User: What surface of the target does this antibody Fv cover?

Model: It covers a patch of strands and adjoining loops on an acyl dehydratase from Mesotoga, with a bit of helix at one edge. All structures and binding outcomes here are computed, not measured.

User: These are the starting sequences.

Target: MKFEDFFVGQSFSTRRKITAEMVDSFANLTGDRNPVHTDEEFARKSRFGRRIAHGMLSVGIISAILGNEFPGPGSIYMKQEVRFLKPIFLEEEVLITIEILEIKVEKKRLSVRTTVEKNNGEMAVDGEALLLFEGE

Binder: VH: QVQLQQSGPELVKPGASVKMSCKASGYTFTGYLIGWVKQRTGQGLEWIGEIFPGKGIAYYNEKFKDKATLTADKSSNTAYMQLSSLTSEDSAVYFCARKERALGYAMGYWGQGTTVTVSS VL: DIELTQSPASLSASVGETVTITCRASGNVFTHLAWYQQKQGKSPQLLVYKASNLADGVPSRFSGSGSGTQYSLKINSLQPEDFGSYYCQHLVTFPQYTFGGGTKLEIK

Structure prediction before any mutation:
């Protein structure tokens, strides 16, 4: 993609399954072993009733999509605001959507909405990223 | 009042090309995606692709990427679709429609359709 | 690619009846599903967007529901103007926005 090709309202969506392996790997990698993520019995007794994914795992997946798919290679992450609205359960499939909100041509920057939806359409994650685009 | 006015019927020969138009009025043409849909007689609806007239950027269903070419003319508020290498399979009604970002990109306003008939 | 299977393919009903048309997706469409009505010889018209939201001007006797892979359009108290064809469409997997095969609703 060339910077000149982007437009406000342009969007990209992709499906991802949030697996137990991903959650366990994220806990090991980051040291975030909060038992709501890592301990079946603790999570069962919690307000969630099941183990849940780290909210920040979702942001990591968003980062990968921004860099690999849309806007794609050349994207440089400058800022991310995020709200965690609903839990994502292990083995749940989610829809991740990136939508261009604003284009700053002078500085080659994109503001994008970053969302994660559950299968019933509920918003689990809603956020906004600012990117510098140094692609073609 | 949003309107999409499509060009009239086309009778064309196999192997030829045809270019049809979709003239927009009642809104800012360059601000909305225009989708294109095929419907063969007695058949369902089939997604062809879409164009953003503000940038002239088109996206295609893989099935149609070598068949259809989408363009737009900002000065006349008109989107175009060209079909190439026509066969009897291309005989259909072709619709343009404005996609509604606020409605999850569903198509809220439709043209009346252009009938293309490919005959030998 | 996500395929949409509508059922029934055709349906006969009387004015005043309530009918339900279903749309099954081969993969999750996350409520990104629209319903269109097409009367014979006319353009399609949007009825429902995002699975359950009525488009402007659509009578409240229409309702959409569903999530995941299973979606429905319900028409309460059929009116003469409701007879025609109905199509679902998903808006999830860019750029392959597939339609269902359609349901023809005929007067009994």
């Amino acid at each position: 993609m060339k910077f000149e090709d982007f437009f406000v309202g342009q969007s990209f969506s992709t499906r991802r399954k949030i697996t137990a392996e991903m959650v366990d790997s994220f806990a090991n990698l980051t040291g975030d072993r909060n038992p709501v993520h890592t301990d079946e019995e603790f999570a069962r007794k919690s307000r969630f009733g099941r183990r849940i994914a780290h909210g920040m795992l979702s942001v990591g997946i968003i980062s990968a999509i921004l860099g690999n798919e849309f806007p794609g290679p050349g994207s440089i992450y400058m800022k991310q605001e995020v709200r965690f609205l609903k839990p994502i359960f292990l083995e749940e499939e989610v829809l991740i959507t990136i939508e261009i909100l604003e284009i700053k041509v002078e500085k080659k920057r994109l503001s994008v909405r970053t969302t994660v939806e559950k299968n019933n359409g509920e918003m689990a994650v809603d956020g906004e990223a600012l990117l510098l685009f140094e692609g073609e | 009042q949003v309107q999409l006015q499509q060009s009239g019927p086309e009778l064309v020969k196999p192997g030829a090309s045809v270019k049809m138009s979709c003239k927009a009025s009642g809104y800012t043409f360059t601000g909305y995606l225009i989708g294109w849909v095929k419907q063969r007689t007695g058949q369902g609806l089939e997604w062809i692709g879409e164009i953003f007239p503000g940038k002239g950027i088109a996206y295609y269903n893989e099935k149609f990427k070598d068949k259809a070419t989408l363009t737009a003319d900002k000065s006349s508020n008109t989107a175009y679709m060209q079909l190439s290498s026509l066969t009897s399979e291309d005989s259909a009604v072709y619709f343009c429609a404005r996609k509604e970002r606020a409605l999850g990109y569903a198509m809220g306003y439709w043209g009346q359709g252009t009938t293309v008939t490919v005959s030998s | 690619d996500i395929e949409l299977t509508q059922s029934p393919a055709s349906l006969s009903a009387s004015v005043g009846e309530t009918v339900t048309i279903t749309c099954r997706a081969s993969g999750n469409v996350f409520t990104h599903l629209a319903w269109y009505q097409q009367k014979q010889g006319k353009s399609p018209q949007l009825l429902v967007y995002k699975a359950s939201n009525l488009a402007d001007g659509v009578p409240s006797r229409f309702s959409g529901s569903g999530s995941g892979t299973q979606y429905s359009l319900k028409i309460n108290s059929l009116q003469p103007e409701d007879f025609g064809s109905y199509y679902c469409q998903h808006l999830v997997t860019f750029p392959q926005y597939t339609f269902g095969g359609g349901t023809k609703l005929e007067i009994k």

How do they meet?

Model: Binder residues carry HC for heavy chain or LC for light chain, and unprefixed residues are the target's. Numbering is sequential along each chain, not by an antibody scheme. In the model, CDR-H2 lies against Asp5, Phe7 and Gln10, CDR-H3 reaches Gly9 and Glu99, and CDR-L1 covers the area around Arg15, Leu95 and Glu117. Each round starts from the working design, the best so far.

User: Is the swap HC L33S likely to hurt the interaction?

Model: Yes, it is predicted to hurt badly. HC Leu33 in CDR-H1 only grazes Phe7, yet with serine no reliable binding arrangement emerges. Leucine's nonpolar bulk may support the neighbouring loops in a way a small polar side chain cannot.

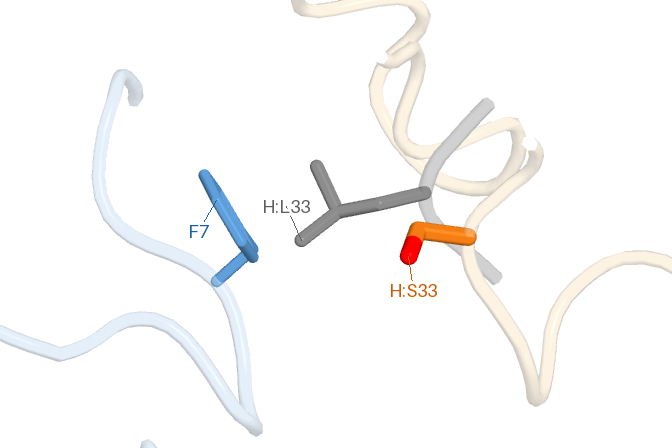
HC L33S beside target Phe7, with the old side chain gray, the new one orange and target residues blue. Only one of the repeated predictions is pictured each time, with dashes for its possible hydrogen bonds; the text follows the consensus of the predictions, so the two can differ.

User: Tell me what HC I57V does to affinity.

Model: It raises predicted affinity and enters the working design. Valine, one carbon smaller, rests against Asp5 from CDR-H2 just as isoleucine does. Nearby, HC Lys55 trades its contact with Phe7 for a hydrogen bond to the Phe6 backbone, while LC Gly68 loses a backbone bond to Asn119. The smaller side chain may let the loop settle more comfortably.

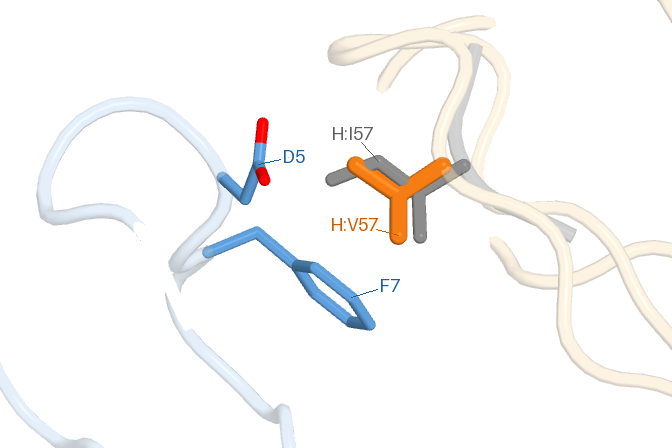
HC I57V with target Asp5 and Phe7.

User: Does HC R101Q/Y105L with LC T31P bind more tightly than the working design?

Model: No, predicted binding is far weaker. In CDR-H3, HC Arg101 lies against Gly9 and forms a salt bridge with Glu99, and HC Tyr105 hydrogen-bonds to Glu99 and the Gly9 backbone. LC Thr31 in CDR-L1 touches Asn120. The variant cannot be placed with confidence. Losing the charge and the tyrosine hydroxyl could explain that, as could proline's backbone constraint.

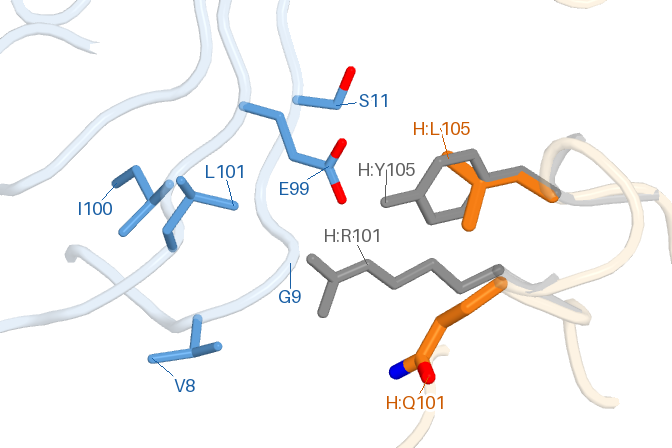
HC R101Q/Y105L overlaid on the earlier pose, near target Gly9 and Glu99.

User: Assume HC L33H is introduced. Is binding predicted to drop?

Model: Yes, it is predicted to drop steeply. HC Leu33 now rests against Phe7, and the histidine variant finds no dependable fit. Since both small serine and bulky histidine fare poorly, nonpolar character probably matters more here than volume alone.

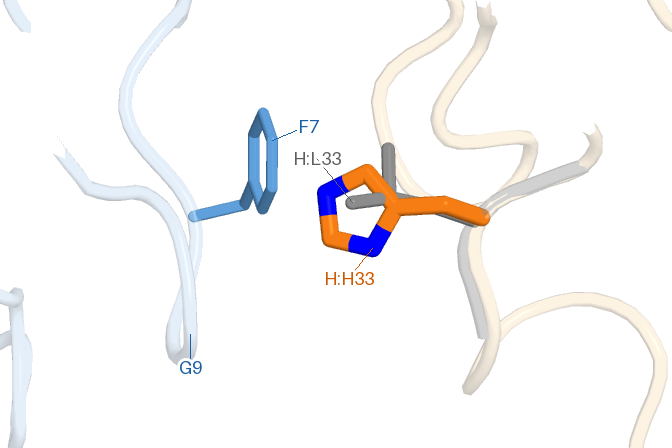
HC L33H with target Phe7 and Gly9.

User: Briefly: HC F52Y with LC T31I/V92I, and binding?

Model: Greatly impaired, in the prediction. HC Tyr52 in CDR-H2 keeps phenylalanine's contact with Phe7, and LC Ile31 reaches Gly121 as well as Asn120. In CDR-L3, LC Ile92 sits against Leu95, where valine only brushes Ser13 and Leu95. HC Tyr59 also gains contact with Phe7. However, HC Arg101 stops packing against Gly9, and LC His32 against Leu95 and Glu117. The added bulk may shift the binder, buying local contacts at the expense of others.

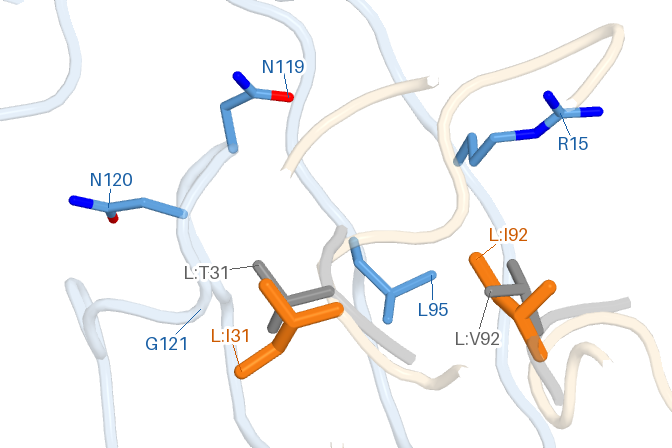
LC T31I/V92I with target Leu95, Asn120 and Gly121.

User: Is HC K55Y/Y105Q with LC V92S deleterious to binding?

Model: Yes, it is predicted to be severely deleterious. HC Lys55 in CDR-H2 hydrogen-bonds to the Glu4 and Phe6 backbones, HC Tyr105 bonds to Gly9 and Glu99, and LC Val92 skims the surface. No convincing complex forms after the swaps. Two hydrogen-bonding sites change together, so the blame cannot be divided.

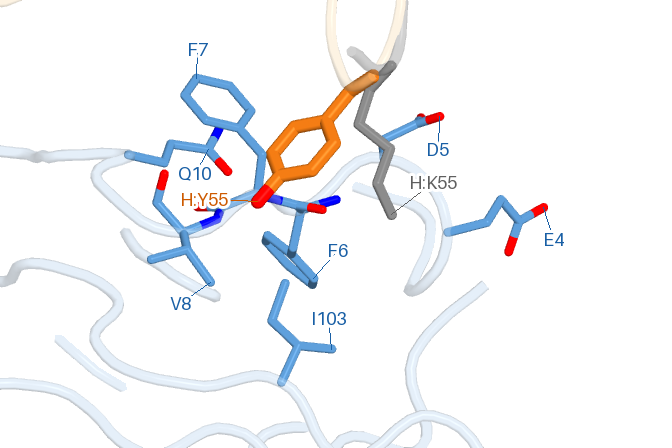
HC K55Y overlaid on the earlier pose, near target Glu4, Phe6 and Phe7.

User: Is HC A58T with LC T93N/F94P likely to hurt the interaction?

Model: No, it is predicted to help, and all three swaps join the working design. HC position 58 in CDR-H2 has no stable target contact either way. In CDR-L3, the faint contacts of LC position 93 move from Arg15 to Ser13 and Thr14, and those of LC position 94 from Ser11 and Phe12 to Phe12 and Ser13. Elsewhere, HC Val57 gains contact with Phe7, and LC Gly68 recovers its backbone bond to Asn119. Proline may steady a useful loop shape, but no single swap can be credited.

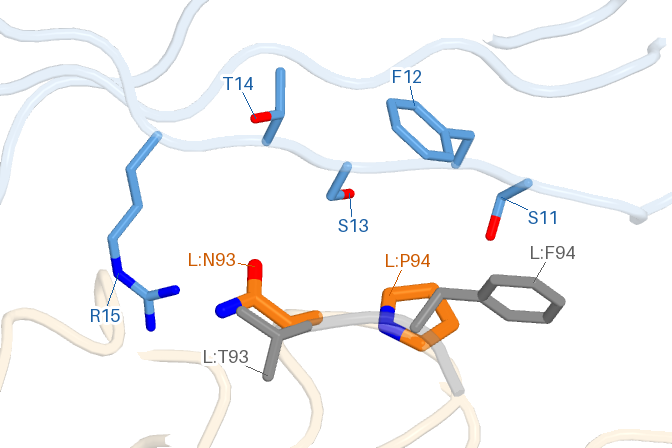
LC T93N/F94P beside target Ser11 through Arg15.

User: Tell me what HC G104Y does to affinity.

Model: It lowers predicted affinity sharply. Neither residue at this CDR-H3 position holds a contact with the target, but HC Arg101 loses both Gly9 and its Glu99 salt bridge, and HC Lys55 loses its bond to Phe6. Glycine probably permits a loop shape that tyrosine disrupts.

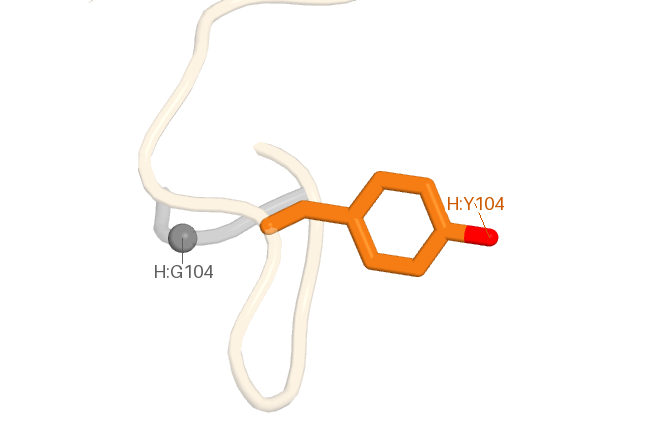
HC G104Y, with no target residue close enough to draw.

User: Does HC K55Y/R101Q with LC V92E bind more tightly than the working design?

Model: No, modelled binding is much weaker. The swaps remove the lysine that bonds to the Glu4 and Phe6 backbones and the arginine that pairs with Glu99. They also put a negative charge where LC Val92 lightly meets Arg15 and nonpolar Leu95. Any of these could contribute, and the variant's placement is too uncertain to show new contacts.

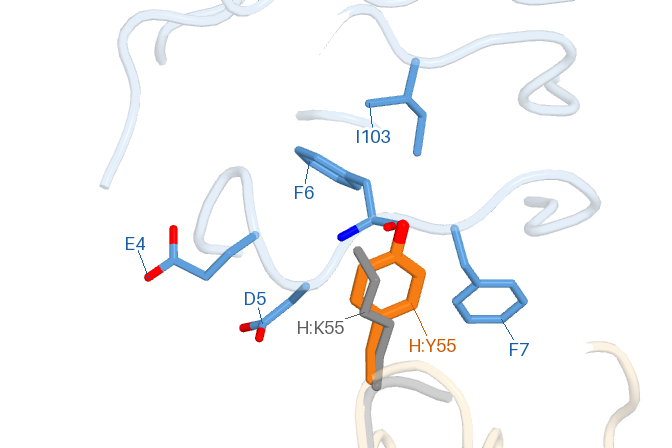
HC K55Y superimposed on the earlier pose, beside target Glu4 through Phe7.

User: Assume HC Y59D/R101K and LC F30L are introduced. Is binding predicted to drop?

Model: Yes, a large drop is predicted. HC Tyr59 in CDR-H2 hydrogen-bonds to Gln10, and LC Phe30 in CDR-L1 nestles among Arg15, Glu93, Val94, Leu95, Lys118 and Asn119. The variant has no trustworthy bound model. Aspartate may be too short to reach Gln10, leucine lacks the broad ring, and lysine keeps the charge of HC Arg101 but perhaps not its geometry at Glu99.

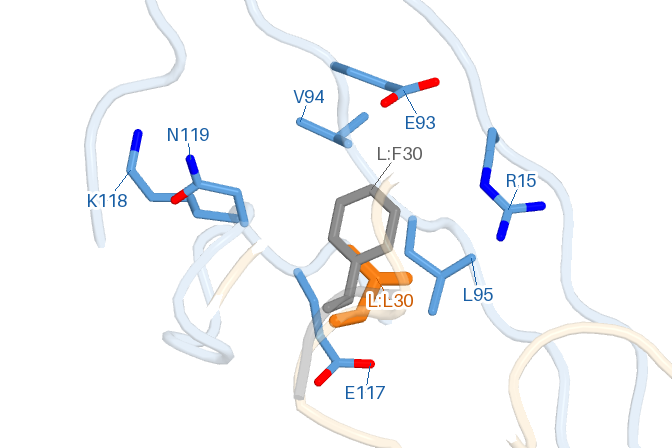
LC F30L overlaid on the earlier pose, among target Arg15, Leu95 and Lys118.

User: Briefly: HC F52I with LC T31A/K50L, and binding?

Model: It is expected to be heavily impaired. HC Phe52 leans on Phe7 and LC Thr31 on Asn120, while LC Lys50 in CDR-L2 has no lasting target contact. No clear docking remains afterward. Losing the contact between aromatic rings is one plausible cause, though it is not isolated.

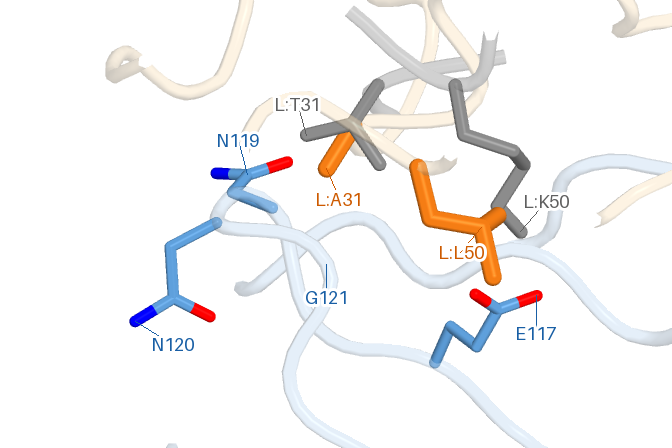
LC T31A/K50L with target Glu117, Asn119 and Asn120.

User: Is HC K55R deleterious to binding?

Model: Yes, it is predicted to be deleterious. Arginine keeps lysine's hydrogen bonds to the Glu4 and Phe6 backbones and adds contact with Phe7, so the contacts do not explain the loss.

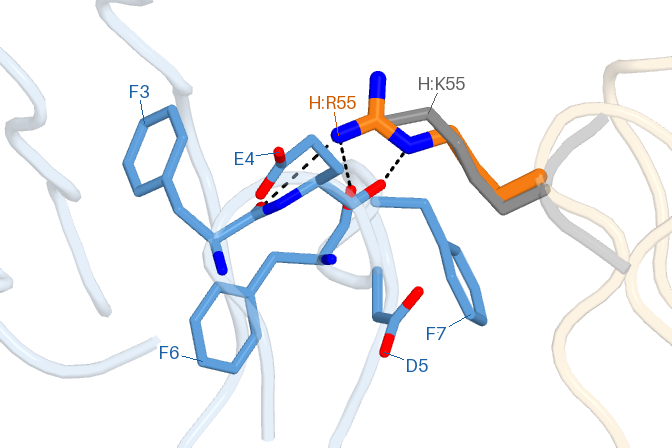
HC K55R with target Glu4, Phe6 and Phe7.

User: Is HC F52W/Y59I with LC N28W likely to hurt the interaction?

Model: Yes, the predicted harm is large. Beforehand, HC Phe52 meets Phe7, HC Tyr59 bonds to Gln10, and LC Asn28 in CDR-L1 touches Asn119 and bonds through its backbone to Arg15. Afterward, the model settles on no firm arrangement. Two tryptophans may crowd the interface, and isoleucine's side chain cannot hydrogen-bond.

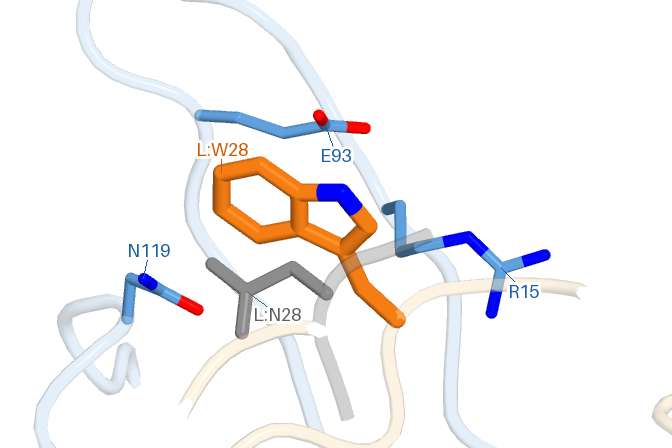
LC N28W with target Arg15, Glu93 and Asn119.

User: Tell me what HC F52H/Y59V with LC H32D does to affinity.

Model: It lowers computed affinity greatly. The partners of Phe7 and Gln10 change along with LC His32 in CDR-L1, which rests on Leu95 and Glu117 and hydrogen-bonds to the latter. Aspartate could repel Glu117, but with three swaps and no reliable complex, that remains an inference.

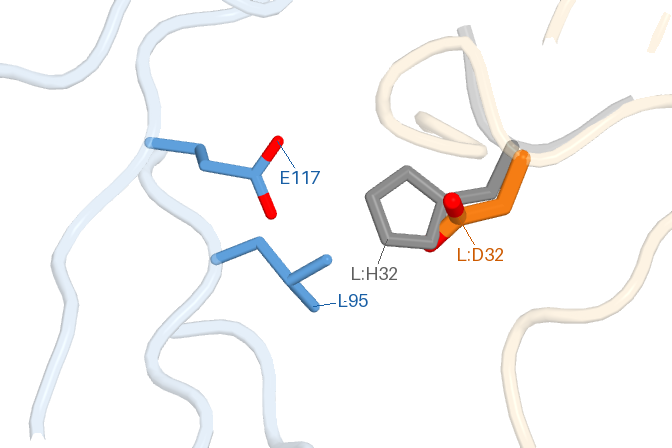
LC H32D overlaid on the earlier pose, near target Leu95 and Glu117.

User: Does HC K55Y alone bind more tightly than the working design?

Model: No, predicted binding is far weaker. Lysine's flexible, charged tip suits the backbone oxygens of Glu4 and Phe6, and a rigid tyrosine probably cannot reach them the same way. The variant has no credible placement, so this swap could suffice to explain the earlier losses that include it, without clearing its companions.

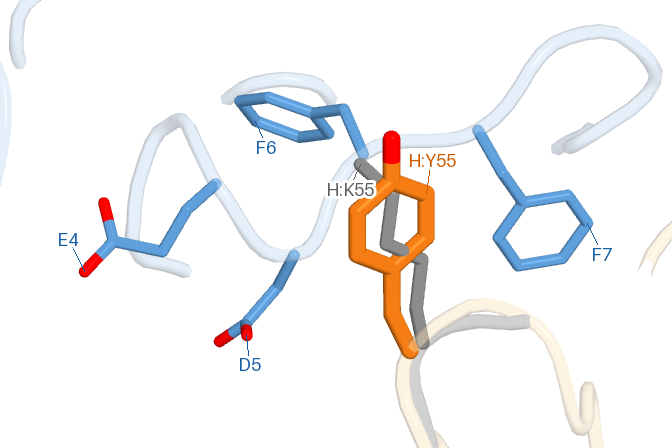
HC K55Y laid over the earlier pose, with target Glu4, Asp5, Phe6 and Phe7.

User: Assume LC V92I is introduced alone. Is binding predicted to drop?

Model: No, it is predicted to stay about level, and the working design keeps valine. Isoleucine sits against Leu95, whereas valine only brushes Arg15 and Leu95, but the closer contact brings no clear gain. This suggests that the earlier loss involving it owes more to HC F52Y, LC T31I or the combination, although the background now differs.

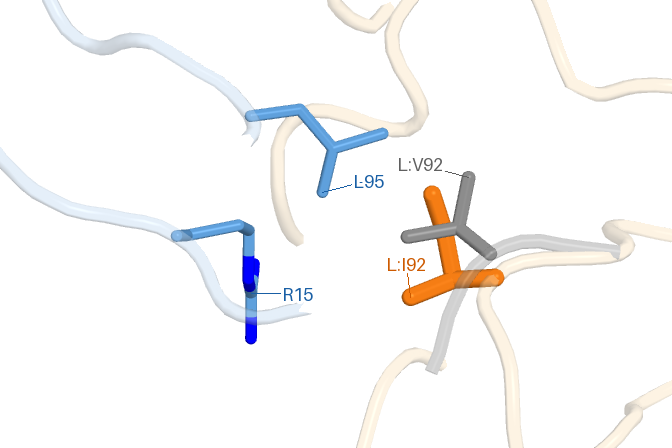
LC V92I with target Arg15 and Leu95.

User: Briefly: HC Y59A/Y105L with LC F30H, and binding?

Model: Strongly impaired, by prediction. The swaps remove the tyrosines that bond to Gln10, Gly9 and Glu99, and put a smaller, more polar ring in the niche beside Leu95. The bound arrangement becomes uncertain, and each change could play a part.

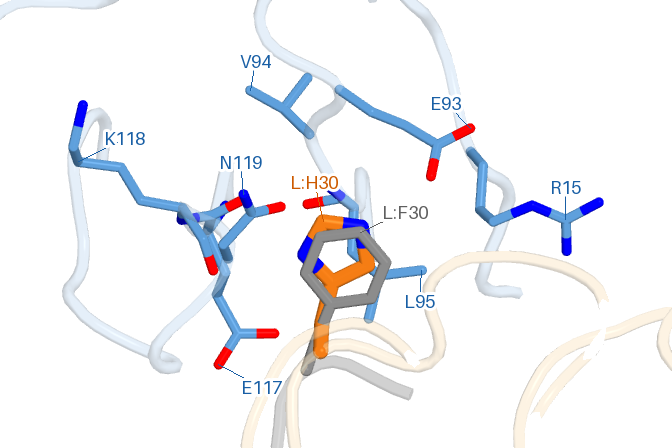
LC F30H with target Arg15, Glu93, Leu95 and Asn119.

User: Which design comes out best overall?

Model: The one carrying HC I57V/A58T and LC T93N/F94P. It is predicted to bind far better than the start, with moderate confidence in the modelled interface.

Final sequence: VH: QVQLQQSGPELVKPGASVKMSCKASGYTFTGYLIGWVKQRTGQGLEWIGEIFPGKGVTYYNEKFKDKATLTADKSSNTAYMQLSSLTSEDSAVYFCARKERALGYAMGYWGQGTTVTVSS VL: DIELTQSPASLSASVGETVTITCRASGNVFTHLAWYQQKQGKSPQLLVYKASNLADGVPSRFSGSGSGTQYSLKINSLQPEDFGSYYCQHLVNPPQYTFGGGTKLEIK

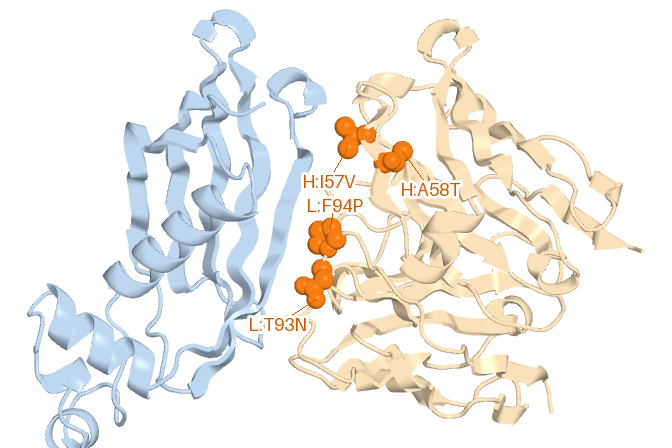
The whole final complex, with the target pale blue, the binder pale orange and side chains that differ from the start as orange spheres.

User: What does this target want from a binder?

Model: The predictions favor nonpolar side chains around Phe7, from HC Leu33, HC Phe52 and HC Val57, with HC Lys55 reaching the nearby target backbone. They favor a positive HC Arg101 and a hydrogen-bonding HC Tyr105 at Glu99, and HC Tyr59 at Gln10. Around Leu95 and Glu117, they favor aromatic LC Phe30 and hydrogen-bonding LC His32. Among these, single swaps support only HC positions 33, 55 and 57; the rest rely on contacts and combined swaps.

The predicted gains come from a small trim in CDR-H2 and a joint change at positions with little or no target contact. The predictions argue against polar replacements for HC Leu33, tyrosine or even arginine for HC Lys55, a bulky ring in place of HC Gly104, and replacing several established contacts at once.